# Tuning a minibinder against a DUF3885 protein

The starting design is an 80-residue helical minibinder that rests its first and third helices against a DUF3885 domain-containing protein from Enterococcaceae. Every complex described here is a computed model, and every binding outcome is a prediction drawn from those models, not a measurement.

Target sequence: MNKKIRNIYLNYHHTYPLKENIRLELAHGTHSTQFENIENAKHRAMTLFNDVFKDSETVQIILFVSQYSKKTRITSFLQKNKFRVIDSFTTDSWKDYCIDTTTVLVIETKKENLRTAKLIDGLCYQDFYDHGKLRIKIPLVLYNFQDNLLLNIYDDRGCDIWSDNLVRQKEIYQKYNSWILEYDRKKISSYYDSIL

Starting design: SKAEKFLNDMVDEYLSGSDSPDVIKVKEGLKKLVAAAFASGNFDIFNGVLKKVADKMEDNDGKVTQDEFDRAVAEVKAAQ

Predicted complex (target, then binder):
């Protein structure tokens, strides 16, 4: 099995910051209700998904299954006959946080067969139990294998985009500069302004 | 393993809404393929059979028979 790609699958689970990472704000907090803020977050997340995957025909979905993983209806956004399991392996990287051996499960589908709006809805509403919709309560990272881009929409508040493909990362940095989380802006700008 | 249970739960969801003997057998068969895939690290048989079962359900108003499942398994294994 390709050890390099398994290390990429684990990039958001290492203990050290990823210097190429760009953290973007989704729920900007300018709307009068929590619902309106989350709907804006979904709009930003959809925009980022479409850009990150614009040149890709496939999407890889990386799932981190542990003792804390809750039942999640992943089938709600995957066509039954339109996905395949392409890798599975274990890691003990979070043993110090009282997490059992985690299994990384990688599922691939064609982008056209992914119900992306439902997926983003489930990610952005994952902490809102009275919403009555699909909620994704398992760590889930999206991967563009063709351009080597990770997209981690971790909740309604933000997402991370990582790659060592600096052509794509520089484009993302420039295009979405106003969405960069202000807490992280100095670090992110220091890196990208030095290599532009 | 918990990842095996996760895929088993996905199988149960794909075939939900029926307790017929055919559906029970197809669920059991798919779960055996999941177990074999985790044991070997190779998901090709599971992936191929799942696709054929899903195609049959799409053509048959969400239904699939044990005979259709057994044929799908034989076809996928022969193609390996």
């Amino acid at each position: 099995m390709n050890k390099k790609i398994r290390n990429i699958y684990l990039n958001y689970h290492h203990t050290y910051p990823l210097k190429e990472n760009i953290r973007l704000e989704l729920a900007h907090g300018t709307h009068s209700t929590q619902f309106e803020n989350i709907e804006n977050a979904k709009h930003r997340a959809m925009t980022l998904f479409n850009d990150v995957f614009k040149d890709s025909e496939t999407v890889q979905i990386i799932l981190f299954v542990s003792q804390y993983s809750k039942k999640t209806r992943i089938t709600s956004f995957l066509q039954k006959n339109k996905f395949r399991v392409i890798d599975s392996f274990t890691t003990d990287s979070w043993k110090d946080y009282c997490i059992d051996t985690t299994t990384v499960l990688v599922i691939e589908t064609k982008k056209e067969n992914l119900r992306t709006a439902k997926l983003i809805d489930g990610l952005c509403y994952q902490d809102f139990y009275d919403h009555g919709k699909l909620r994704i309560k398992i760590p889930l990272v999206l991967y563009n294998f063709q351009d080597n881009l990770l997209l981690n929409i971790y909740d309604d508040r933000g997402c991370d985009i990582w790659s060592d493909n600096l052509v794509r990362q520089k484009e993302i940095y420039q295009k979405y500069n106003s969405w960069i989380l202000e807490y992280d802006r100095k670090k992110i700008s220091s890196y990208y302004d030095s290599i532009l | 393993s918990k990842a095996e249970k996760f895929l088993n739960d996905m199988v149960d969801e794909y075939l939900s809404g029926s307790d017929s003997p055919d559906v029970i057998k197809v669920k059991e068969g798919l779960k055996k393929l999941v177990a074999a895939a985790f044991a070997s690290g190779n998901f090709d048989i599971f992936n191929g059979v799942l696709k054929k079962v899903a195609d049959k359900m799409e053509d048959n108003d969400g239904k699939v028979t044990q005979d259709e499942f057994d044929r799908a398994v034989a076809e996928v294994k022969a193609a390996q």

On helix 1, the binder's Ala3, Phe6, Leu7 and Met10 cover a largely hydrophobic target patch that includes Val65, Ile74, Phe83 and Leu105, while its Glu13 and Tyr14 meet target Thr75. On helix 3, Phe43, Asn47, Leu50 and Ala54 follow the target stretch from Asn81 to Ser88. Each round makes one or two swaps in the best design so far, the incumbent.

## Round 1: Positions 38 and 54

Leucine goes in place of both Phe38 and Ala54. Phe38, on helix 2, only grazes target Ser88 and Leu105, and Ala54 rests against target Asn81. In predicted binding, the variant outperforms the starting design and becomes the incumbent.

Both leucines keep the old partners. Elsewhere, binder Tyr14 gains target Gln79 and binder Leu7 loses target Val85. Leu54 may fill the space beside Asn81 better, but neither swap is tested alone.

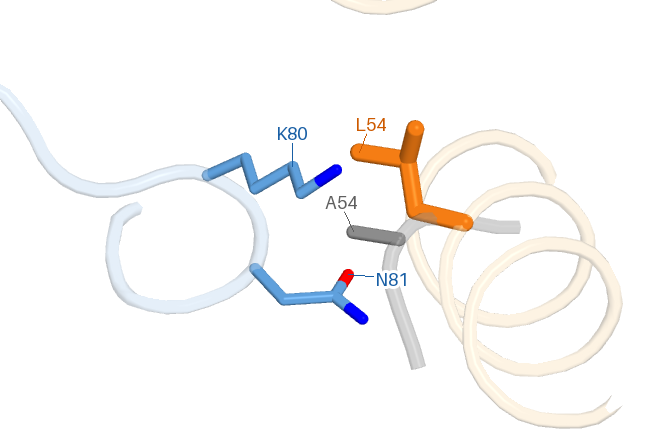
Leucine (orange) in place of the binder's Ala54 (gray), with target Lys80 and Asn81 in blue. In every panel, a dashed line is a polar contact in that particular model; only those that persist from model to model count as bonds in the text.

## Round 2: Position 13

This round tries aspartate in place of Glu13, which touches target Arg73 and hydrogen-bonds to Thr75. Binding holds about steady, per the model, and the incumbent stays.

Asp13 still touches Thr75, but gives up the hydrogen bond and the Arg73 contact while forming a salt bridge with target Lys71. It looks like an even trade of polar interactions.

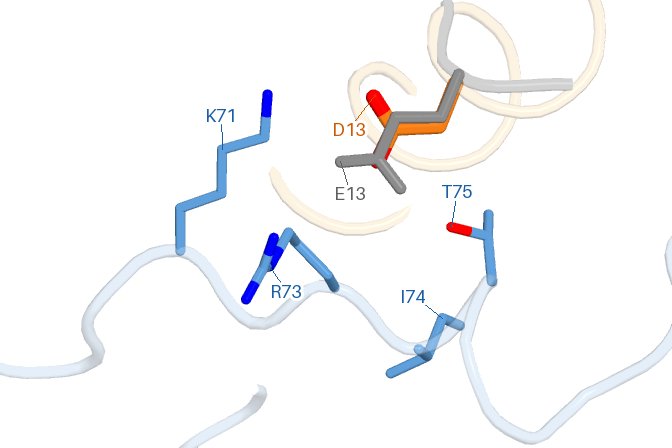
Aspartate in place of Glu13, with target Lys71, Arg73, Ile74 and Thr75.

## Round 3: Position 2

Alanine goes in place of Lys2, which lies against target Gln67. The variant shows a predicted gain in affinity, so Ala2 is carried forward.

Ala2 sits against target Ser66, and on helix 3, Phe43 and Asn47 add contacts with target Asp87 and Val85, respectively. Removing a long, charged side chain may let the whole binder settle more snugly.

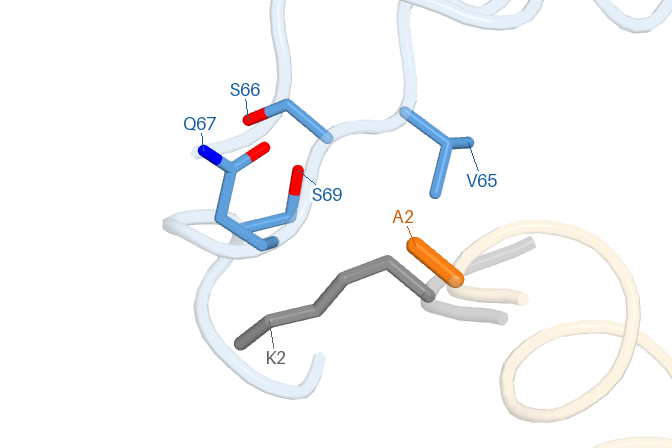
Alanine in place of Lys2, with target Val65, Ser66, Gln67 and Ser69.

## Round 4: Positions 2 and 14

The swaps are glutamine in place of Ala2, beside target Ser66, and tryptophan in place of Tyr14. The tyrosine touches target Thr75, Lys80 and Phe83 and hydrogen-bonds to the backbone of Leu78. Computed against the incumbent, the outcome is negative for binding, and neither is kept.

Gln2 adds target Gln67 and Trp14 adds target Gln79, but the Leu78 bond disappears. Losing the tyrosine hydroxyl could outweigh the extra contact, though a longer residue at position 2 may also cost something.

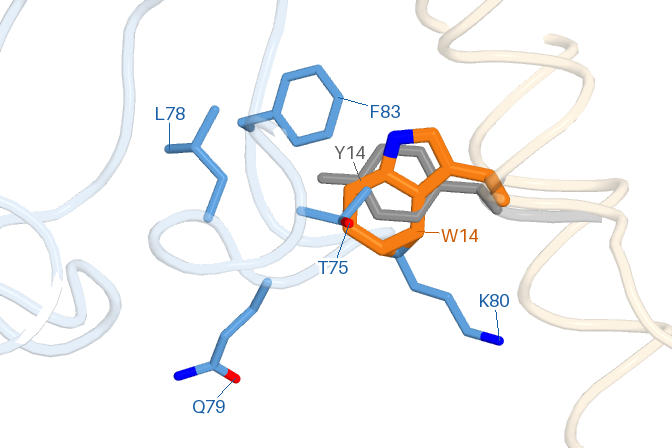
Tryptophan in place of Tyr14, with target Thr75, Leu78, Gln79, Lys80 and Phe83.

## Round 5: Position 38

One change is made to the binder: lysine in place of Leu38, which just brushes target Ser88 and Leu105. The predicted outcome for binding is a steep decline, so leucine stays.

Lys38 grazes only Ser88, and binder Ala2 picks up target Val65. These small shifts don't explain the result. Possibly the charge lands in a sheltered spot that suits a hydrophobic residue.

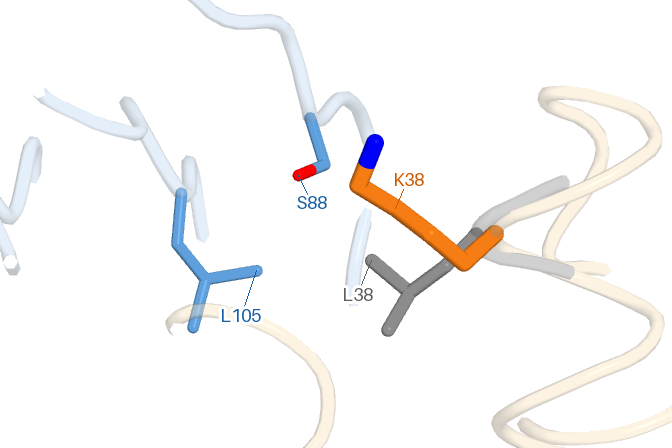
Lysine in place of Leu38, with target Ser88 and Leu105.

## Round 6: Position 47

Valine goes in place of Asn47, which lies along target Arg84 and Val85 and hydrogen-bonds to the Val85 backbone. Here's the takeaway: predicted binding deteriorates sharply, and the swap is dropped.

The model finds no reliable placement for this variant, so its contacts are unknown. An exposed strand backbone needs hydrogen-bond partners, and valine's side chain cannot be one, which may account for the loss.

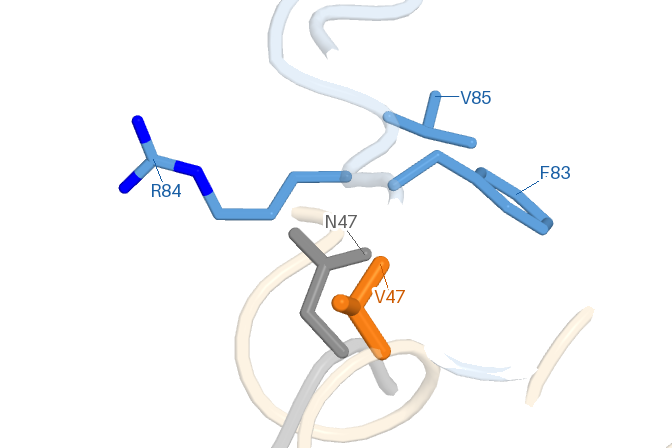
Valine in place of Asn47, with target Phe83, Arg84 and Val85.

## Round 7: Positions 10 and 47

Phenylalanine goes in place of Met10, which touches target Ile74 and Phe83, and aspartate in place of Asn47, the partner of target Val85. The variant's modeled binding underperforms the incumbent's by a wide margin.

Phe10 keeps only Ile74, Asp47 keeps only target Arg84, and binder Tyr14 loses its bond to target Leu78. A rigid ring may fit less well than flexible methionine, but the aspartate could be responsible by itself.

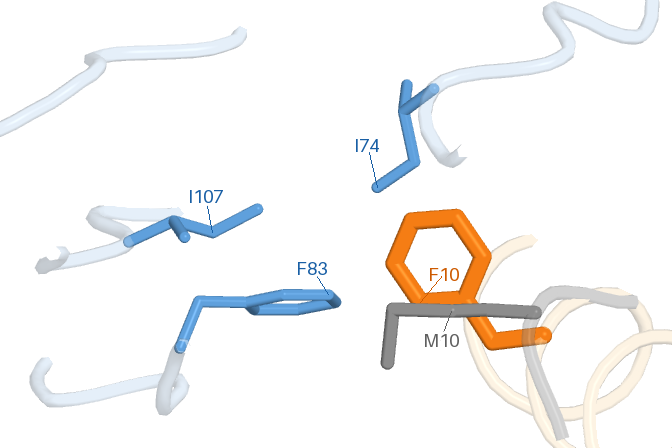
Phenylalanine in place of Met10, with target Ile74, Phe83 and Ile107.

## Round 8: Positions 6 and 58

This round tries valine in place of Phe6 and asparagine in place of Glu58. Phe6 reaches target Leu63, Val65, Ile74, Leu105 and Ile138, while Glu58 skims target Asn81. Binding rises, per the model, and both swaps join the incumbent.

Val6 touches only Val65, Asn58 has no lasting target contact, and binder Met10 gains target Thr75. The contacts offer little explanation. The ring may have crowded the patch, or removing the charge at position 58 may help.

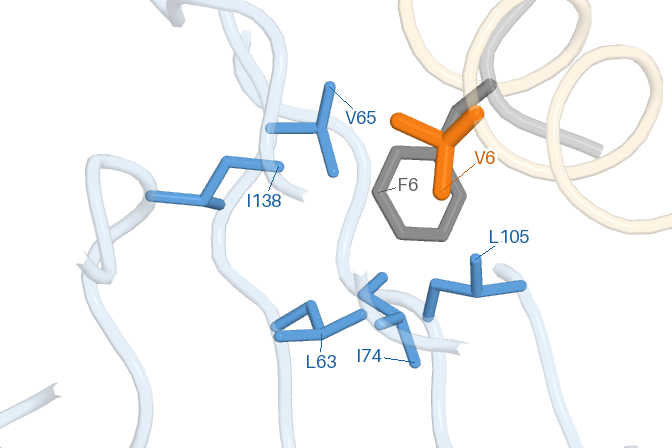
Valine in place of Phe6, with target Leu63, Val65, Ile74, Leu105 and Ile138.

## Round 9: Position 6

Glycine goes in place of Val6, which leans on target Val65. The variant shows a large predicted loss in affinity and is set aside.

Gly6 makes no consistent contact. The backbones of binder Ala2 and Ala3 now hydrogen-bond to target Thr103 and Leu7 regains target Val85, while Met10 loses target Thr75 and Tyr14 loses target Gln79. Glycine probably leaves hydrophobic surface uncovered and may loosen helix 1.

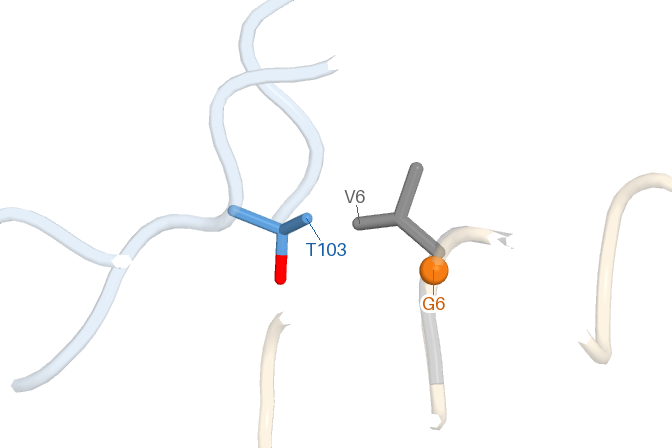
Glycine in place of Val6, with the old binder laid onto the new pose and target Thr103 drawn.

## Round 10: Positions 7 and 47

Phenylalanine goes in place of Leu7, which meets target Leu105, and methionine in place of Asn47, which bonds to target Val85. Computed against the incumbent, the outcome is strongly negative for binding.

No trustworthy pose emerges. Methionine lacks asparagine's amide, echoing round 6, and the ring at position 7 may be too bulky. The two effects can't be separated.

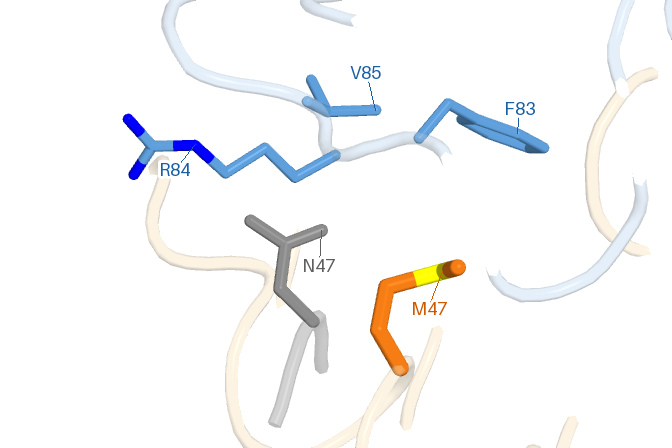
Methionine in place of Asn47, with target Phe83, Arg84 and Val85.

## Round 11: Position 47

A single change is made: aspartate in place of Asn47, the neighbor of target Arg84 and Val85. The expected outcome for binding is a large decline.

Asp47 retains Arg84 and a hydrogen bond to the Val85 backbone, but helix 1 shifts. Its Ala2, Lys5 and Val6 meet target Lys70, Val6 leaves target Val65, and Met10 leaves target Ile74 and Thr75. Evidently a hydrogen bond is not enough. The site may need a neutral amide, which can both donate and accept without burying a charge.

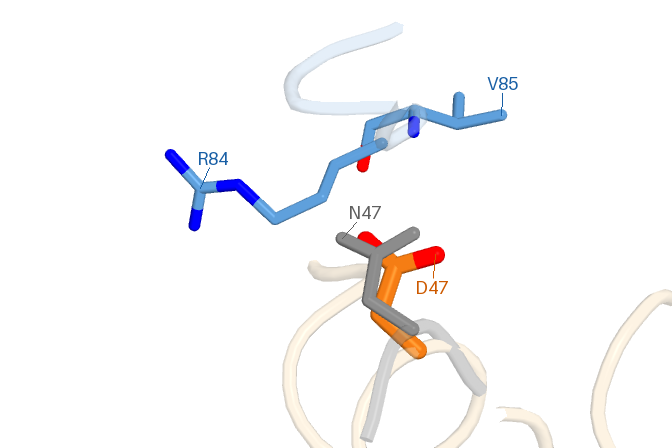
Aspartate in place of Asn47, with target Arg84 and Val85.

## Round 12: Positions 13 and 47

Aspartate goes in place of both Glu13 and Asn47, which hydrogen-bond to target Thr75 and Val85, respectively. The takeaway from the model is that binding deteriorates badly.

Both bonds survive, and Asp13 adds a salt bridge with target Arg73. Binder Val6 gains target Ile74, but Tyr14, Phe43 and Leu50 lose target Gln79, Asp87 and Phe83, respectively. Given rounds 2 and 11, Asp47 is the likelier cause.

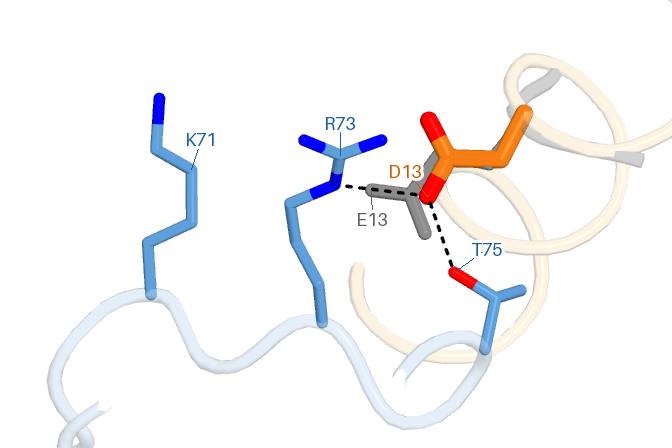
Aspartate in place of Glu13, with target Lys71, Arg73 and Thr75.

## Round 13: Positions 13 and 43

The swaps are glutamine in place of Glu13, the partner of target Thr75, and isoleucine in place of Phe43, which spans target Val85, Asp87 and Ser88. The variant's predicted binding falls far short of the incumbent's.

Its placement is too uncertain to read contacts from. Isoleucine may cover the strand less well than a flat ring, though losing the charge near target Lys71 and Arg73 could also matter.

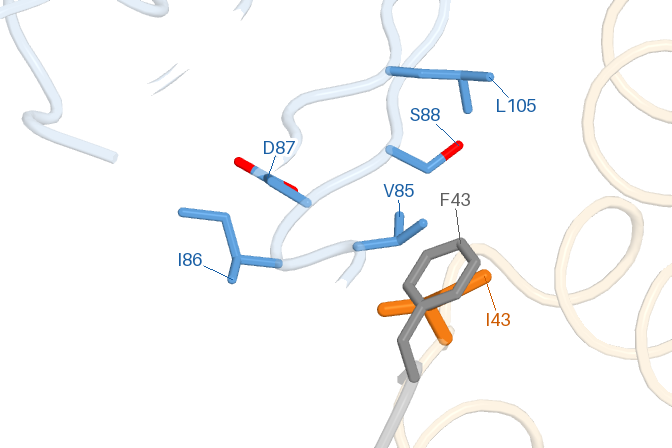
Isoleucine in place of Phe43, with target Val85, Ile86, Asp87, Ser88 and Leu105.

## Round 14: Positions 54 and 55

This round tries tyrosine in place of Leu54 and histidine in place of Asp55. Leu54 rests on target Lys80 and Asn81, and Asp55 hydrogen-bonds to that asparagine. Binding drops steeply, per the model.

Tyr54 keeps both neighbors, while His55 has no stable target contact. The lost hydrogen bond is a plausible cause, as is the bulk of the tyrosine.

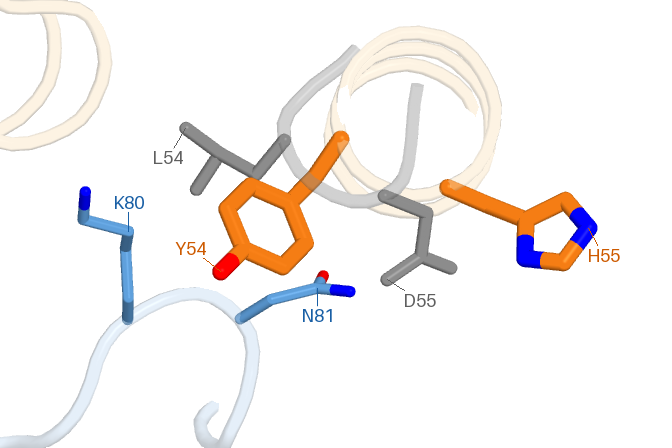
Tyrosine in place of Leu54 and histidine in place of Asp55, with target Lys80 and Asn81.

## Round 15: Positions 3 and 7

Phenylalanine goes in place of Ala3, which sits against target Thr103, and lysine in place of Leu7, which touches target Leu105. The variant shows a large computed loss in affinity, and the incumbent stands.

The model cannot settle on a bound arrangement. A ring may not fit where a methyl group did, and a charge is probably unwelcome beside Leu105.

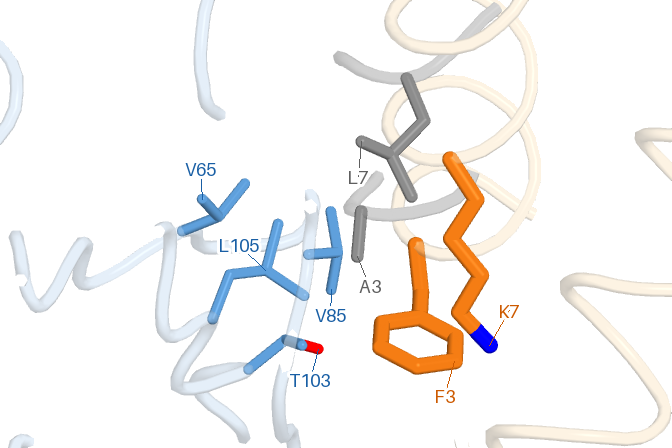
Phenylalanine in place of Ala3 and lysine in place of Leu7, with target Val65, Val85, Thr103 and Leu105.

## The best design and what the target wants

The best design overall is the incumbent from round 8, predicted to bind far better than the start. It carries Ala2, Val6, Leu38, Leu54 and Asn58.

Final design: SAAEKVLNDMVDEYLSGSDSPDVIKVKEGLKKLVAAALASGNFDIFNGVLKKVLDKMNDNDGKVTQDEFDRAVAEVKAAQ

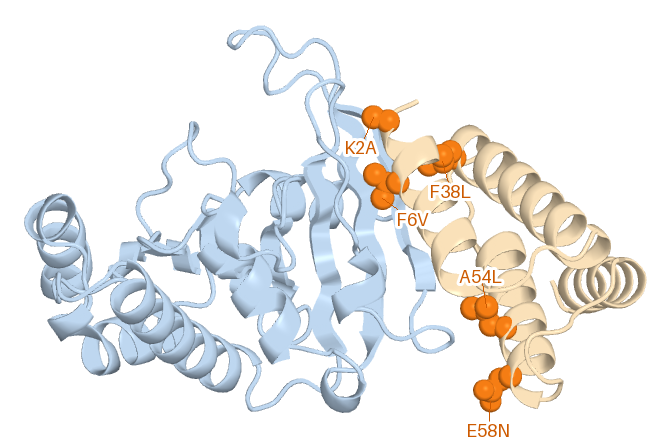
The whole final complex, with the target pale blue, the binder pale orange and the side chains that differ from the start as orange spheres.

On helix 1, the predictions favor a small residue at position 2 and modest hydrophobic side chains (Ala3, Val6, Leu7, Met10) over the target's nonpolar patch. Position 13 accepts either acidic residue, and Tyr14 offers a hydrogen bond to the backbone of target Leu78.

On helix 3, the clearest predicted preference is for Asn47, a neutral amide facing the backbone of target Val85. The binder's Phe43, Leu50 and Leu54 supply packing on either side, and Asp55 bonds to target Asn81. The evidence for positions 3, 7, 10, 14, 43, 54 and 55 comes only from paired swaps, and Leu50 is never varied.

The predictions argue most directly against valine or aspartate at position 47, glycine at 6 and lysine at 38. More tentatively, they warn against adding aromatic bulk along this interface.